Interviewer: The target is a UspA domain-containing protein from an unclassified Hyphomicrobium.

Target sequence: MIKRAPSKFSPHHEFGRRLQHVRKRPSDTKQDAAAAPHSIFQISTEPMPRLLVVVDGTAEAAVALDKAMDVAAAANGELILLGVEREPSAWERHRRKRLHGLVNEMLARANSSAAARGIRTSTRVEQGDKADVITQIAGQERCDQIFVAEARSTFTDRLISAFTAACTGRIAERIISDSGVPVTVVAPKTKR

Starting minibinder: DEEEEDFEFEVEEKDGTVMSLETKGPYGILSAANVKNLKKAKKLFKILLKDYKKEIKKLKKKKK

Folding the sequences together gives this model.
């Protein structure tokens, strides 16, 4: 049991809209103010990181891909783009080929986006339970970080709803617990 | 109803667990590494984030 908050929380580092209470660790110099990501989970010291990006057609997944591309560009890394096919419902069984085509189309668009930025990519399509597949492929491909969307959320607090949903989302929790690597999860701040 | 500004909030625990939240428009971006006990980490992060929100509200009122 933690008796008190860790001493790492520091409100004095910078005071501003986007950097309040930010804890900075030594890292490579950031050069791009427009992309200004400040996560300590950016593996800038890892040479040529392998980044697993789950593509599922959601706006959240597009944001996750953008973050992964920023990391790859900064560190000369590569992306493994993963589409996960779940077992079609009884209502979707007749559309199996169409559903498979949609996954391949999403991956092709994601691949084109990365290629336009000069980022090496490969694609994989796998069937099964989403969290299990993601964890398995991250291990098989020796990925250094996982980027995933968690579009389902329950709004309870305007300021932290996206985090609460990501932490309580079944898929994100399993990946964080099971994968053994840093995980970046993108979710909506509020329910739309 | 979109009064919130983008922010970053990061916590590192004694056991090496690191959790970071960044907001960007309508999205939240959570990164987690070295998570030893997710239930414990979520509980602590939630407490610290609530304290952070209280501090921000106090600072905004003082600057007015």
């Amino acid at each position: 049991m933690i008796k008190r908050a860790p001493s790492k929380f520091s409100p004095h580092h910078e005071f501003g809209r986007r950097l309040q209470h930010v804890r900075k660790r030594p890292s490579d110099t950031k050069q791009d103010a427009a992309a200004a990501p400040h996560s300590i989970f950016q593996i800038s010291t890892e040479p040529m990181p392998r980044l697993l990006v789950v593509v599922d057609g959601t706006a959240e997944a597009a944001v996750a891909l953008d973050k992964a591309m920023d990391v790859a560009a900064a560190a000369n890394g590569e992306l493994i783009l993963l589409g996960v096919e779940r077992e079609p419902s009884a209502w979707e069984r007749h559309r199996r080929k169409r559903l498979h085509g949609l996954v391949n189309e999403m991956l092709a668009r994601a691949n084109s986006s990365a290629a336009a930025r000069g980022i090496r990519t490969s694609t994989r399509v796998e069937q099964g339970d989403k969290a299990d597949v993601i964890t398995q492929i991250a291990g098989q491909e020796r990925c250094d970080q996982i980027f995933v969307a968690e579009a389902r959320s329950t709004f309870t607090d305007r300021l932290i709803s996206a985090f609460t949903a990501a932490c309580t989302g079944r898929i994100a929790e399993r990946i964080i617990s099971d994968s053994g690597v840093p995980v970046t999860v993108v979710a909506p701040k509020t329910k739309r | 109803d979109e009064e919130e500004e983008d922010f970053e909030f990061e916590v590192e625990e004694k056991d090496g667990t690191v959790m970071s939240l960044e907001t960007k428009g309508p999205y939240g971006i959570l990164s987690a590494a070295n998570v030893k006990n997710l239930k414990k980490a979520k509980k602590l992060f939630k407490i610290l984030l609530k304290d952070y929100k209280k501090e921000i509200k106090k600072l905004k009122k003082k600057k007015k």

Designer: Every structure and binding change here is a computer prediction, not an observation.

Interviewer: Is the binder mutant with Phe9Tyr and Tyr52Phe an improvement over the starting design?

Designer: No, it's a predicted step backward. Tyr9, on the first strand, gains a contact with target Leu19, but helix position 52 loses its hydroxyl and its packing against target Gln20. The binder shifts, and its Leu21 leaves target Phe163. The losses may outweigh the gain, and the starting design remains the current lead.

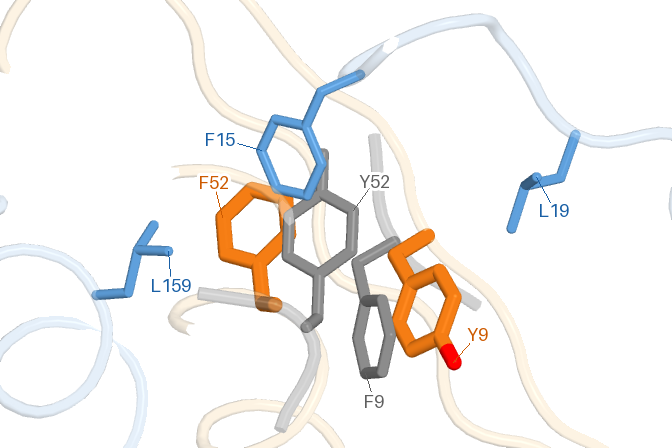
Tyr52Phe and Phe9Tyr near target Phe15, Leu19 and Leu159, with the old binder laid onto the new pose; old side chains are gray, new ones orange and target residues blue. Each close-up shows one of several predicted models, with close polar atoms joined by dashes; the text goes by what most predictions agree on, which may be fewer bonds.

Interviewer: Do Tyr27Lys and Leu38Phe hurt binding?

Designer: Yes, predicted binding suffers badly, and no reliable pose emerges. Tyr27, on the third strand, originally lies against target Ala59, Glu60, Val63 and Val186, while helix residue Leu38 meets target Glu173. Charged, flexible lysine may be a poor substitute for a ring on that largely nonpolar patch, though Phe38 could also be responsible.

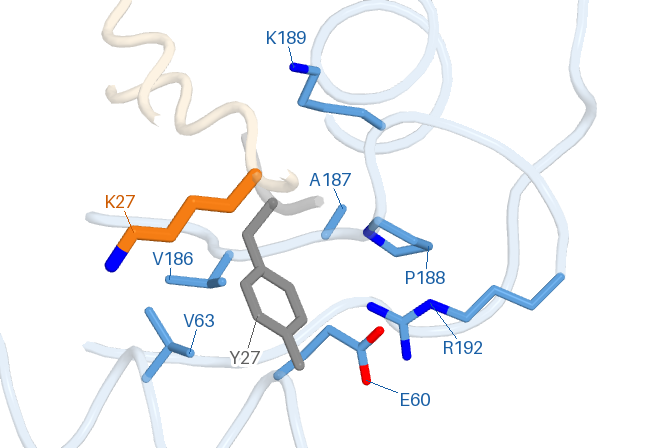
Tyr27Lys laid onto the earlier pose, near target Glu60, Val63 and Val186.

Interviewer: Would Gly28Phe with Leu30Ile be preferred over the current lead?

Designer: Yes, it's predicted to bind better. Both third-strand positions keep their backbone hydrogen bonds, to target Ala187 and Val185 respectively. Phe28 adds packing against target Ala166 and Lys189, where glycine has no side chain to offer, and position 30 trades target Phe163 for Cys167. The added ring and isoleucine's preference for strands may both help, despite some packing lost elsewhere. This becomes the current lead.

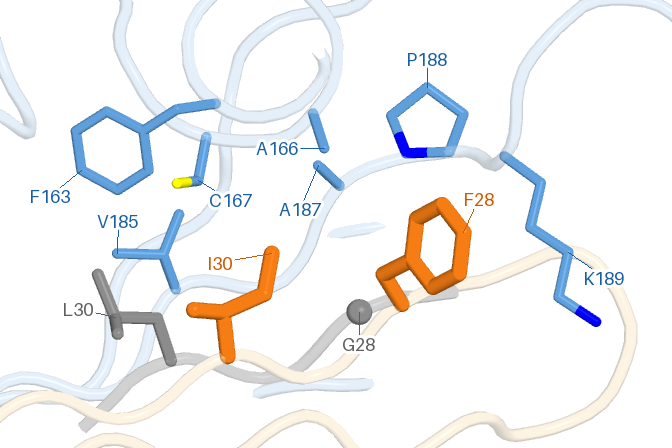
Gly28Phe and Leu30Ile with target Ala166, Cys167, Val185, Ala187 and Lys189.

Interviewer: Do Pro26Ala, Ser31Asn and Leu49Pro improve binding, or are they a liability?

Designer: They're a serious predicted liability. Ala26, in the loop, keeps the backbone bond to target Lys189. On the third strand, Asn31 still hydrogen-bonds to target Thr184 but no longer packs against it. Position 49 has no stable target contact either way, but proline tends to break helices, so I suspect damage to the fold.

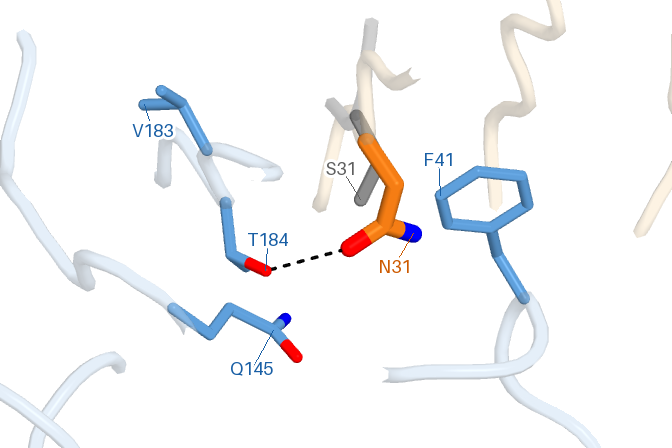
Ser31Asn near target Phe41, Val183 and Thr184.

Interviewer: Is Ser20Ala with Tyr52Val an improvement?

Designer: No, the prediction is a step backward. Position 20, on the second strand, moves from target Phe41 to Ile40. In the current lead, Tyr52 hydrogen-bonds to target Lys189; valine's side chain cannot, and it meets target Leu19 instead. Both mutants lacking the Tyr52 hydroxyl fare worse, though each carries another mutation.

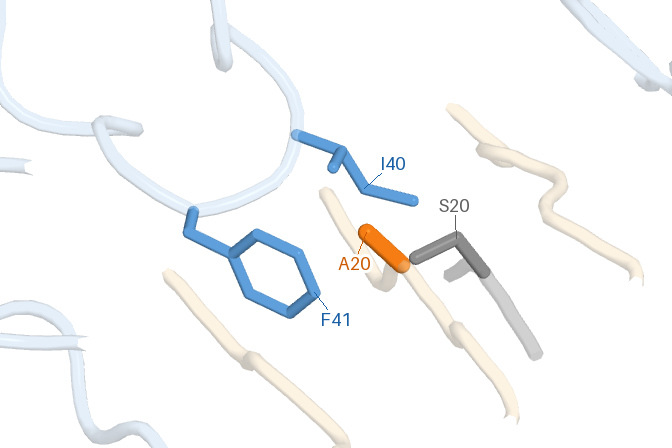
Ser20Ala beside target Ile40 and Phe41.

Interviewer: Before Glu4Pro and Val35Ile go on the order sheet, do they hurt binding?

Designer: No, they're essentially neutral in the prediction, so the lead stays. Glu4, near the binder's tip, only grazes target Arg25, leaving little to lose. Loop residue 35 swaps target Ile176 for Phe163, Cys167 and Thr168 as the binder shifts. It looks like one nonpolar contact surface exchanged for another.

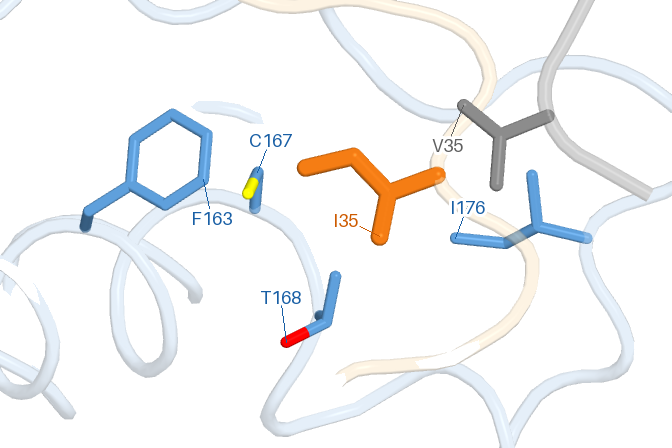
Val35Ile among target Phe163, Cys167, Thr168 and Ile176.

Interviewer: Would a mutant with Phe9Tyr, Ser31Thr and Ala33Pro be preferred?

Designer: No, the current lead is predicted to bind much better. Position 9 loses its contact with target Gln20. Thr31 keeps the hydrogen bond to target Thr184 without the packing, and Pro33 only brushes target Pro182, which alanine rests against. Proline restricts the backbone and may distort this end of the third strand, but its effect isn't isolated.

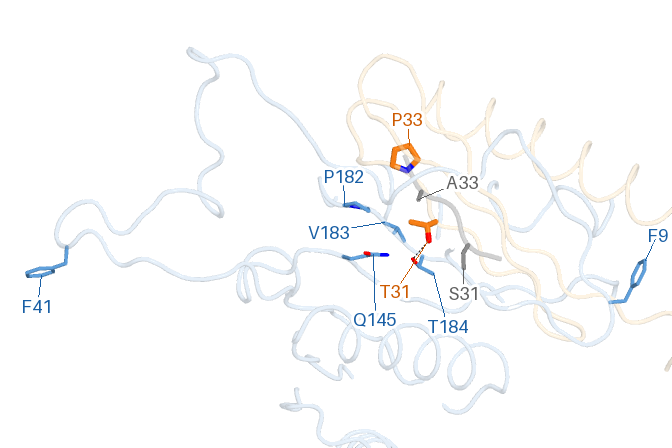
Ser31Thr and Ala33Pro near target Pro182, Val183 and Thr184.

Interviewer: Are Phe7Tyr and Tyr27Ala a help or a liability?

Designer: A liability, by the prediction. Tyr7, on the first strand, picks up target Gln20. But Ala27 gives up tyrosine's packing on target Glu60, Val63 and Val186, and merely skims the stretch from Val186 to Lys189. A methyl group is probably too small to cover that patch.

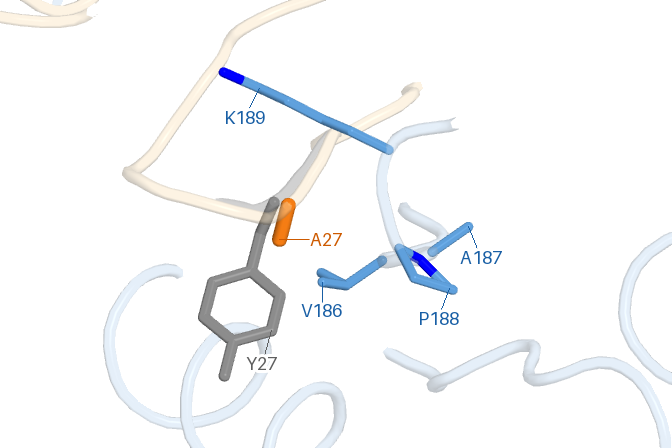
Tyr27Ala near target Val186 through Lys189, with the old binder laid onto the new pose.

Interviewer: Does Glu10Lys with Phe45Pro improve on the current lead?

Designer: No, predicted binding goes down. Reversing the charge on the first strand trades a hydrogen bond and packing with target His13 for a backbone bond to target Gln20. Pro45 meets target Phe163, whereas phenylalanine only grazes target Ala166. Still, proline inside the helix may cost more than a new contact returns.

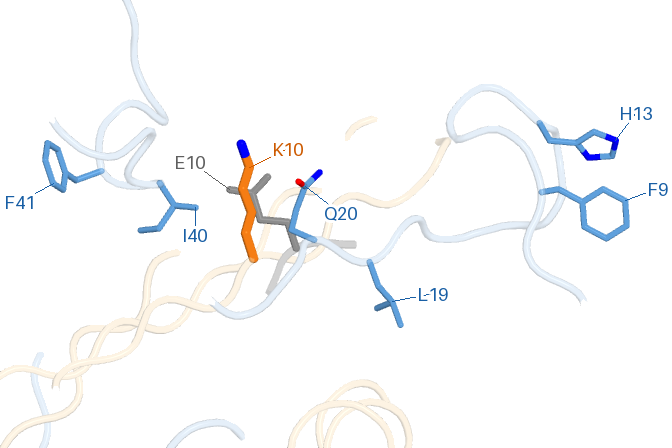
Glu10Lys near target His13, Leu19 and Gln20.

Interviewer: Do Val11Trp and Tyr27Leu hurt binding?

Designer: Yes, it's predicted to suffer. Trp11, on the first strand, packs against target Arg18 just as valine does. Leu27 keeps tyrosine's partners and adds target Pro188, while binder Lys24 loses a salt bridge to target Asp66. That loss may matter, or leucine may fit less well than a flat ring.

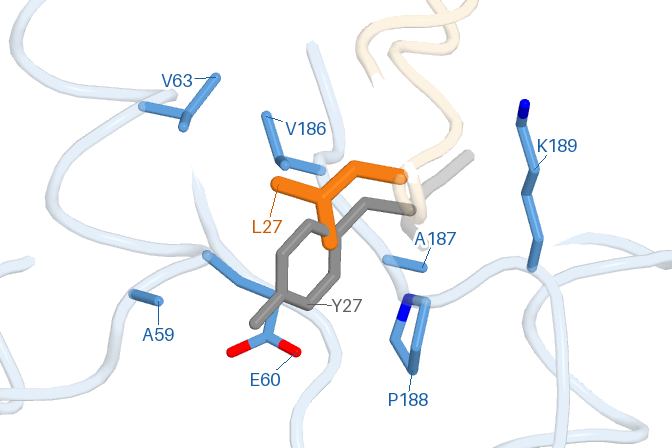
Tyr27Leu with target Glu60, Val63, Val186 and Pro188.

Interviewer: Would Ala32Met with Ile47Trp be preferred for engaging the target?

Designer: No, neither design is predicted to bind better, and the lead stays. Met32 keeps the third strand's backbone bond to target Val183 and reaches target Phe163. Helix position 47 goes from grazing target Arg18 to packing on target Phe15. Meanwhile binder Glu12 and Ile30 lose packing, so the extra bulk may just redistribute contact.

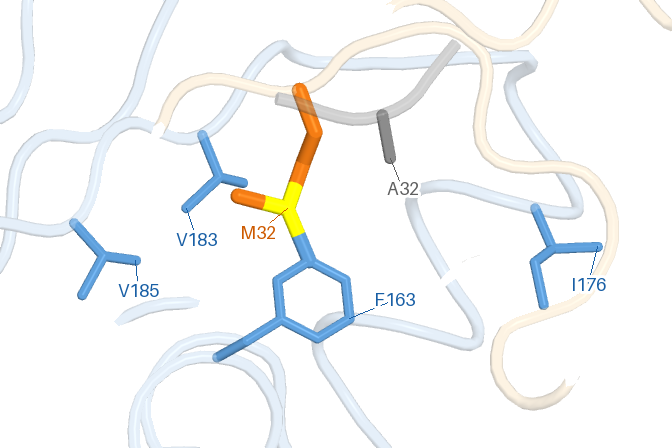
Ala32Met near target Phe163, Ile176 and Val183.

Interviewer: Do Glu2Ile, Glu13Leu and Leu49Ile improve binding, or are they a liability?

Designer: They're a predicted liability. Positions 2 and 49 have no lasting target contact before or after. On the first strand, Glu13 hardly reaches target Gly16, while Leu13 packs on target Phe15, which binder Glu12 releases. That exchange doesn't explain the decline.

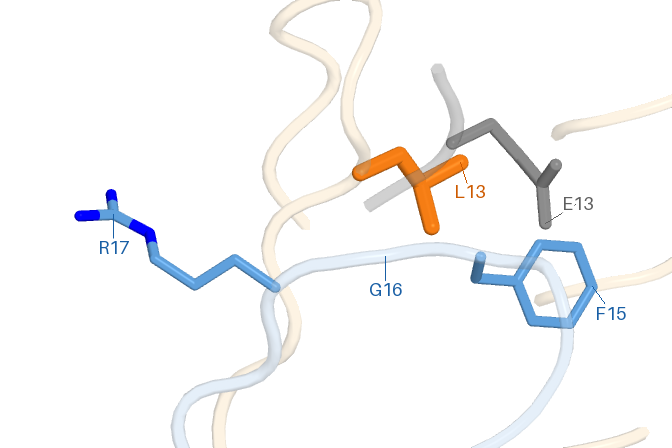
Glu13Leu beside target Phe15, Gly16 and Arg17.

Interviewer: Is Glu8Pro with Tyr27Trp an improvement?

Designer: No, it's predicted to be a step backward. Trp27 keeps tyrosine's partners and adds target Ala59, Ala187 and Pro188. Position 8 leaves target His21 and Ile40 for His38. Proline lacks the backbone hydrogen used in strand pairing and may disturb the first strand, so tryptophan can't be judged alone.

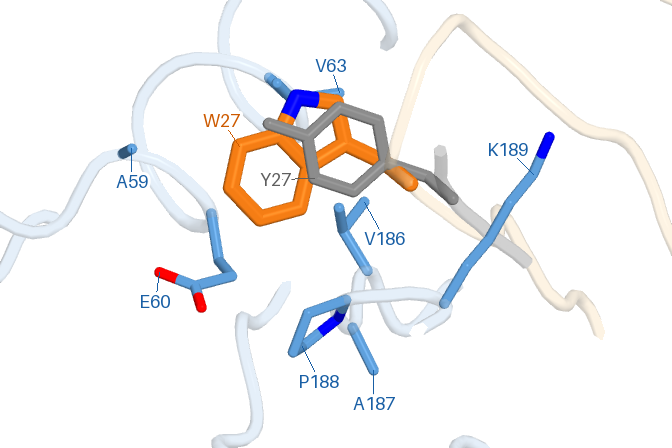
Tyr27Trp among target Ala59, Glu60, Val63 and Val186 through Lys189.

Interviewer: Before ordering Ile29Trp and Ile47Glu, should I expect binding to suffer?

Designer: Yes, severely, according to the prediction. Ile29, on the third strand, sits against target Val63 and Val186. Tryptophan keeps both and adds target Lys67, but the binder shifts, perhaps because the ring is too bulky. Glu47 loses a faint contact with target Arg18 and puts a charge in place of a nonpolar helix residue, which could also contribute.

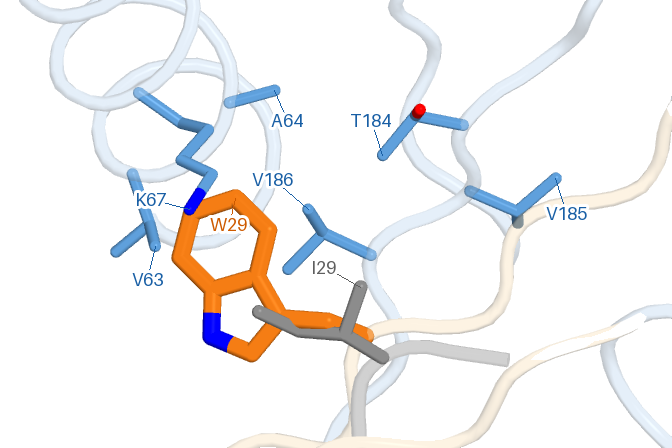
Ile29Trp against target Val63, Lys67 and Val186.

Interviewer: Would Ser31Ile, Ala33Ser and Lys42Arg together be preferred over the current lead?

Designer: Yes, predicted binding is better. Ile31 gives up the hydrogen bond to target Thr184 but keeps the packing, and Ser33 stays against target Pro182. In the helix, Arg42 preserves the salt bridge to target Glu173, while its packing moves from target Phe163 and Glu173 to Thr164. Binder Glu12 gains a backbone bond to target Arg17, and binder Ala32 regains target Ile176.

The Asn31 and Thr31 mutants keep the hydrogen bond yet lose the packing, so packing may matter more here, although both also introduce a proline. All three mutations carry forward in the new lead, with the credit shared.

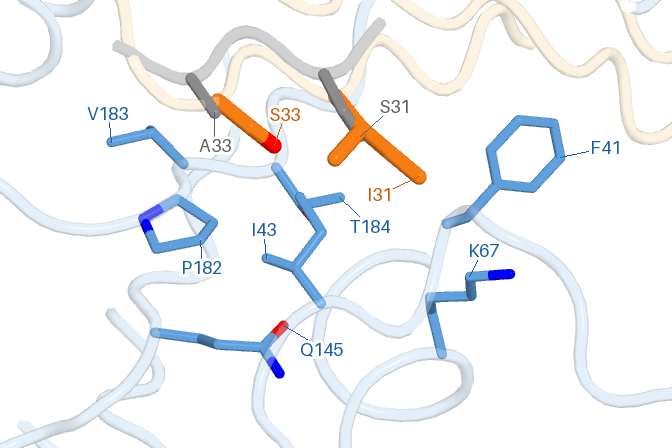
Ser31Ile and Ala33Ser near target Phe41, Pro182 and Thr184.

Interviewer: Are Glu22Asp and Lys46Arg a help or a liability?

Designer: A large predicted liability. Glu22, on the second strand, packs on target Phe41 and forms a salt bridge with target Lys67. Aspartate has the same charge but is one carbon shorter, and makes only glancing contact with Lys67. Helix position 46 loses just a faint touch on target Phe163, so the shorter reach is the likelier cause.

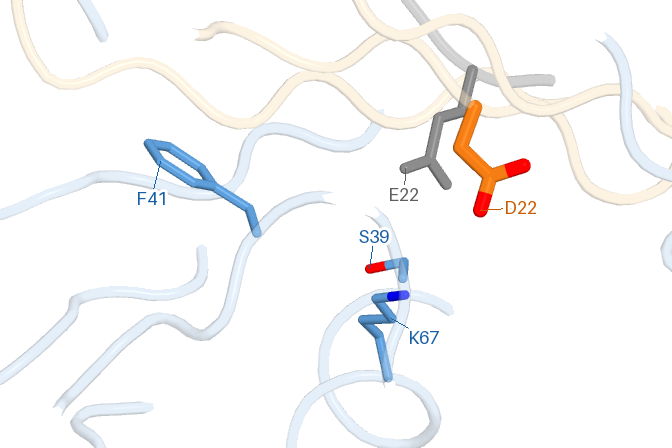
Glu22Asp near target Phe41 and Lys67.

Interviewer: Is Asp6Pro with Glu8Ser an improvement?

Designer: No, it's a predicted setback. Both first-strand positions come away from the target, Asp6 from a light touch on Arg23 and Glu8 from packing on Phe41. Binder Glu12 loses its backbone bond to target Arg17, though binder Glu4 gains a salt bridge to target Lys189. Serine may be too short, and proline may unsettle the strand.

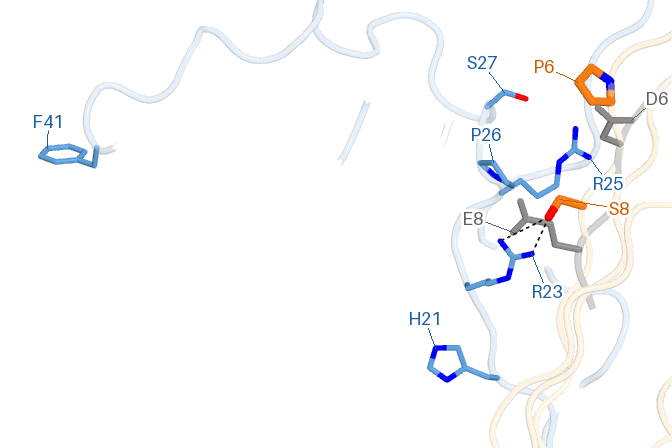
Glu8Ser and Asp6Pro near target His21, Arg23 and Phe41.

Interviewer: Do Leu49Met and Lys53Asn hurt binding?

Designer: No, the predicted effect is essentially neutral, so the lead stays. Neither helix position holds a target contact before or after. The binder shifts and its Glu12 again loses the bond to target Arg17, which suggests that bond isn't decisive.

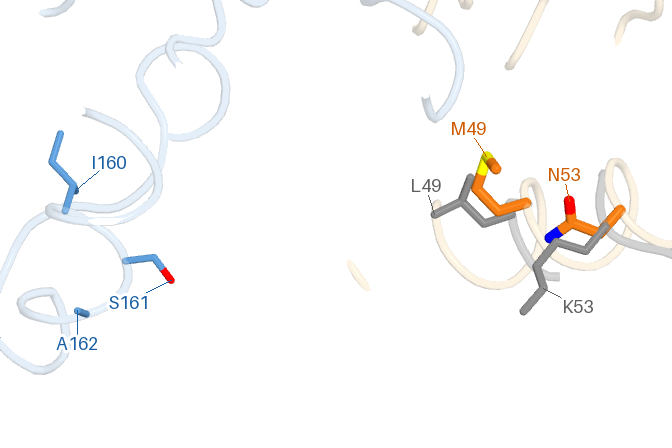
Leu49Met and Lys53Asn with target Ile160, Ser161 and Ala162.

Interviewer: Which design is best overall?

Designer: The one carrying Gly28Phe, Leu30Ile, Ser31Ile, Ala33Ser and Lys42Arg. It's predicted to bind far better than the starting design, with a confidently modelled interface.

Final sequence: DEEEEDFEFEVEEKDGTVMSLETKGPYFIIIASNVKNLKKARKLFKILLKDYKKEIKKLKKKKK

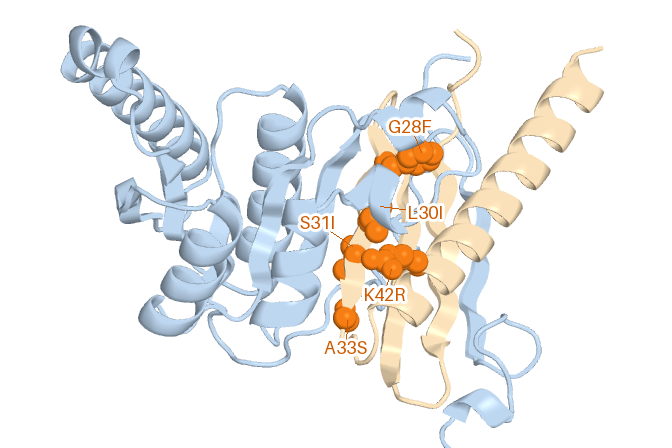
The final complex, with the target pale blue, the binder pale orange and side chains that differ from the start as orange spheres.

Interviewer: What does this target want from a binder?

Designer: The predictions favor a strand paired along the target's own, with binder positions 26, 28, 30 and 32 making backbone bonds to target Lys189, Ala187, Val185 and Val183. Along it, they favor Tyr27 and Ile29 over the nonpolar patch at target Val63 and Val186, Phe28 against target Lys189, isoleucines at 30 and 31, and small residues at 32 and 33, though a mutant with Met32 holds level.

Around that strand, they favor an acid at binder position 22 long enough to reach target Lys67, and a base at 42 to pair with target Glu173. Nonpolar Val35 and Phe45 cover target Ile176, Phe163 and Cys167, while the first strand lies against target Arg18, Ile40 and Phe41.

They argue against replacing Tyr27, enlarging Ile29, shortening Glu22 or putting proline into the strands or helix. Since every mutant combines mutations, these preferences are inferences, and extra contacts alone don't reliably improve predicted binding.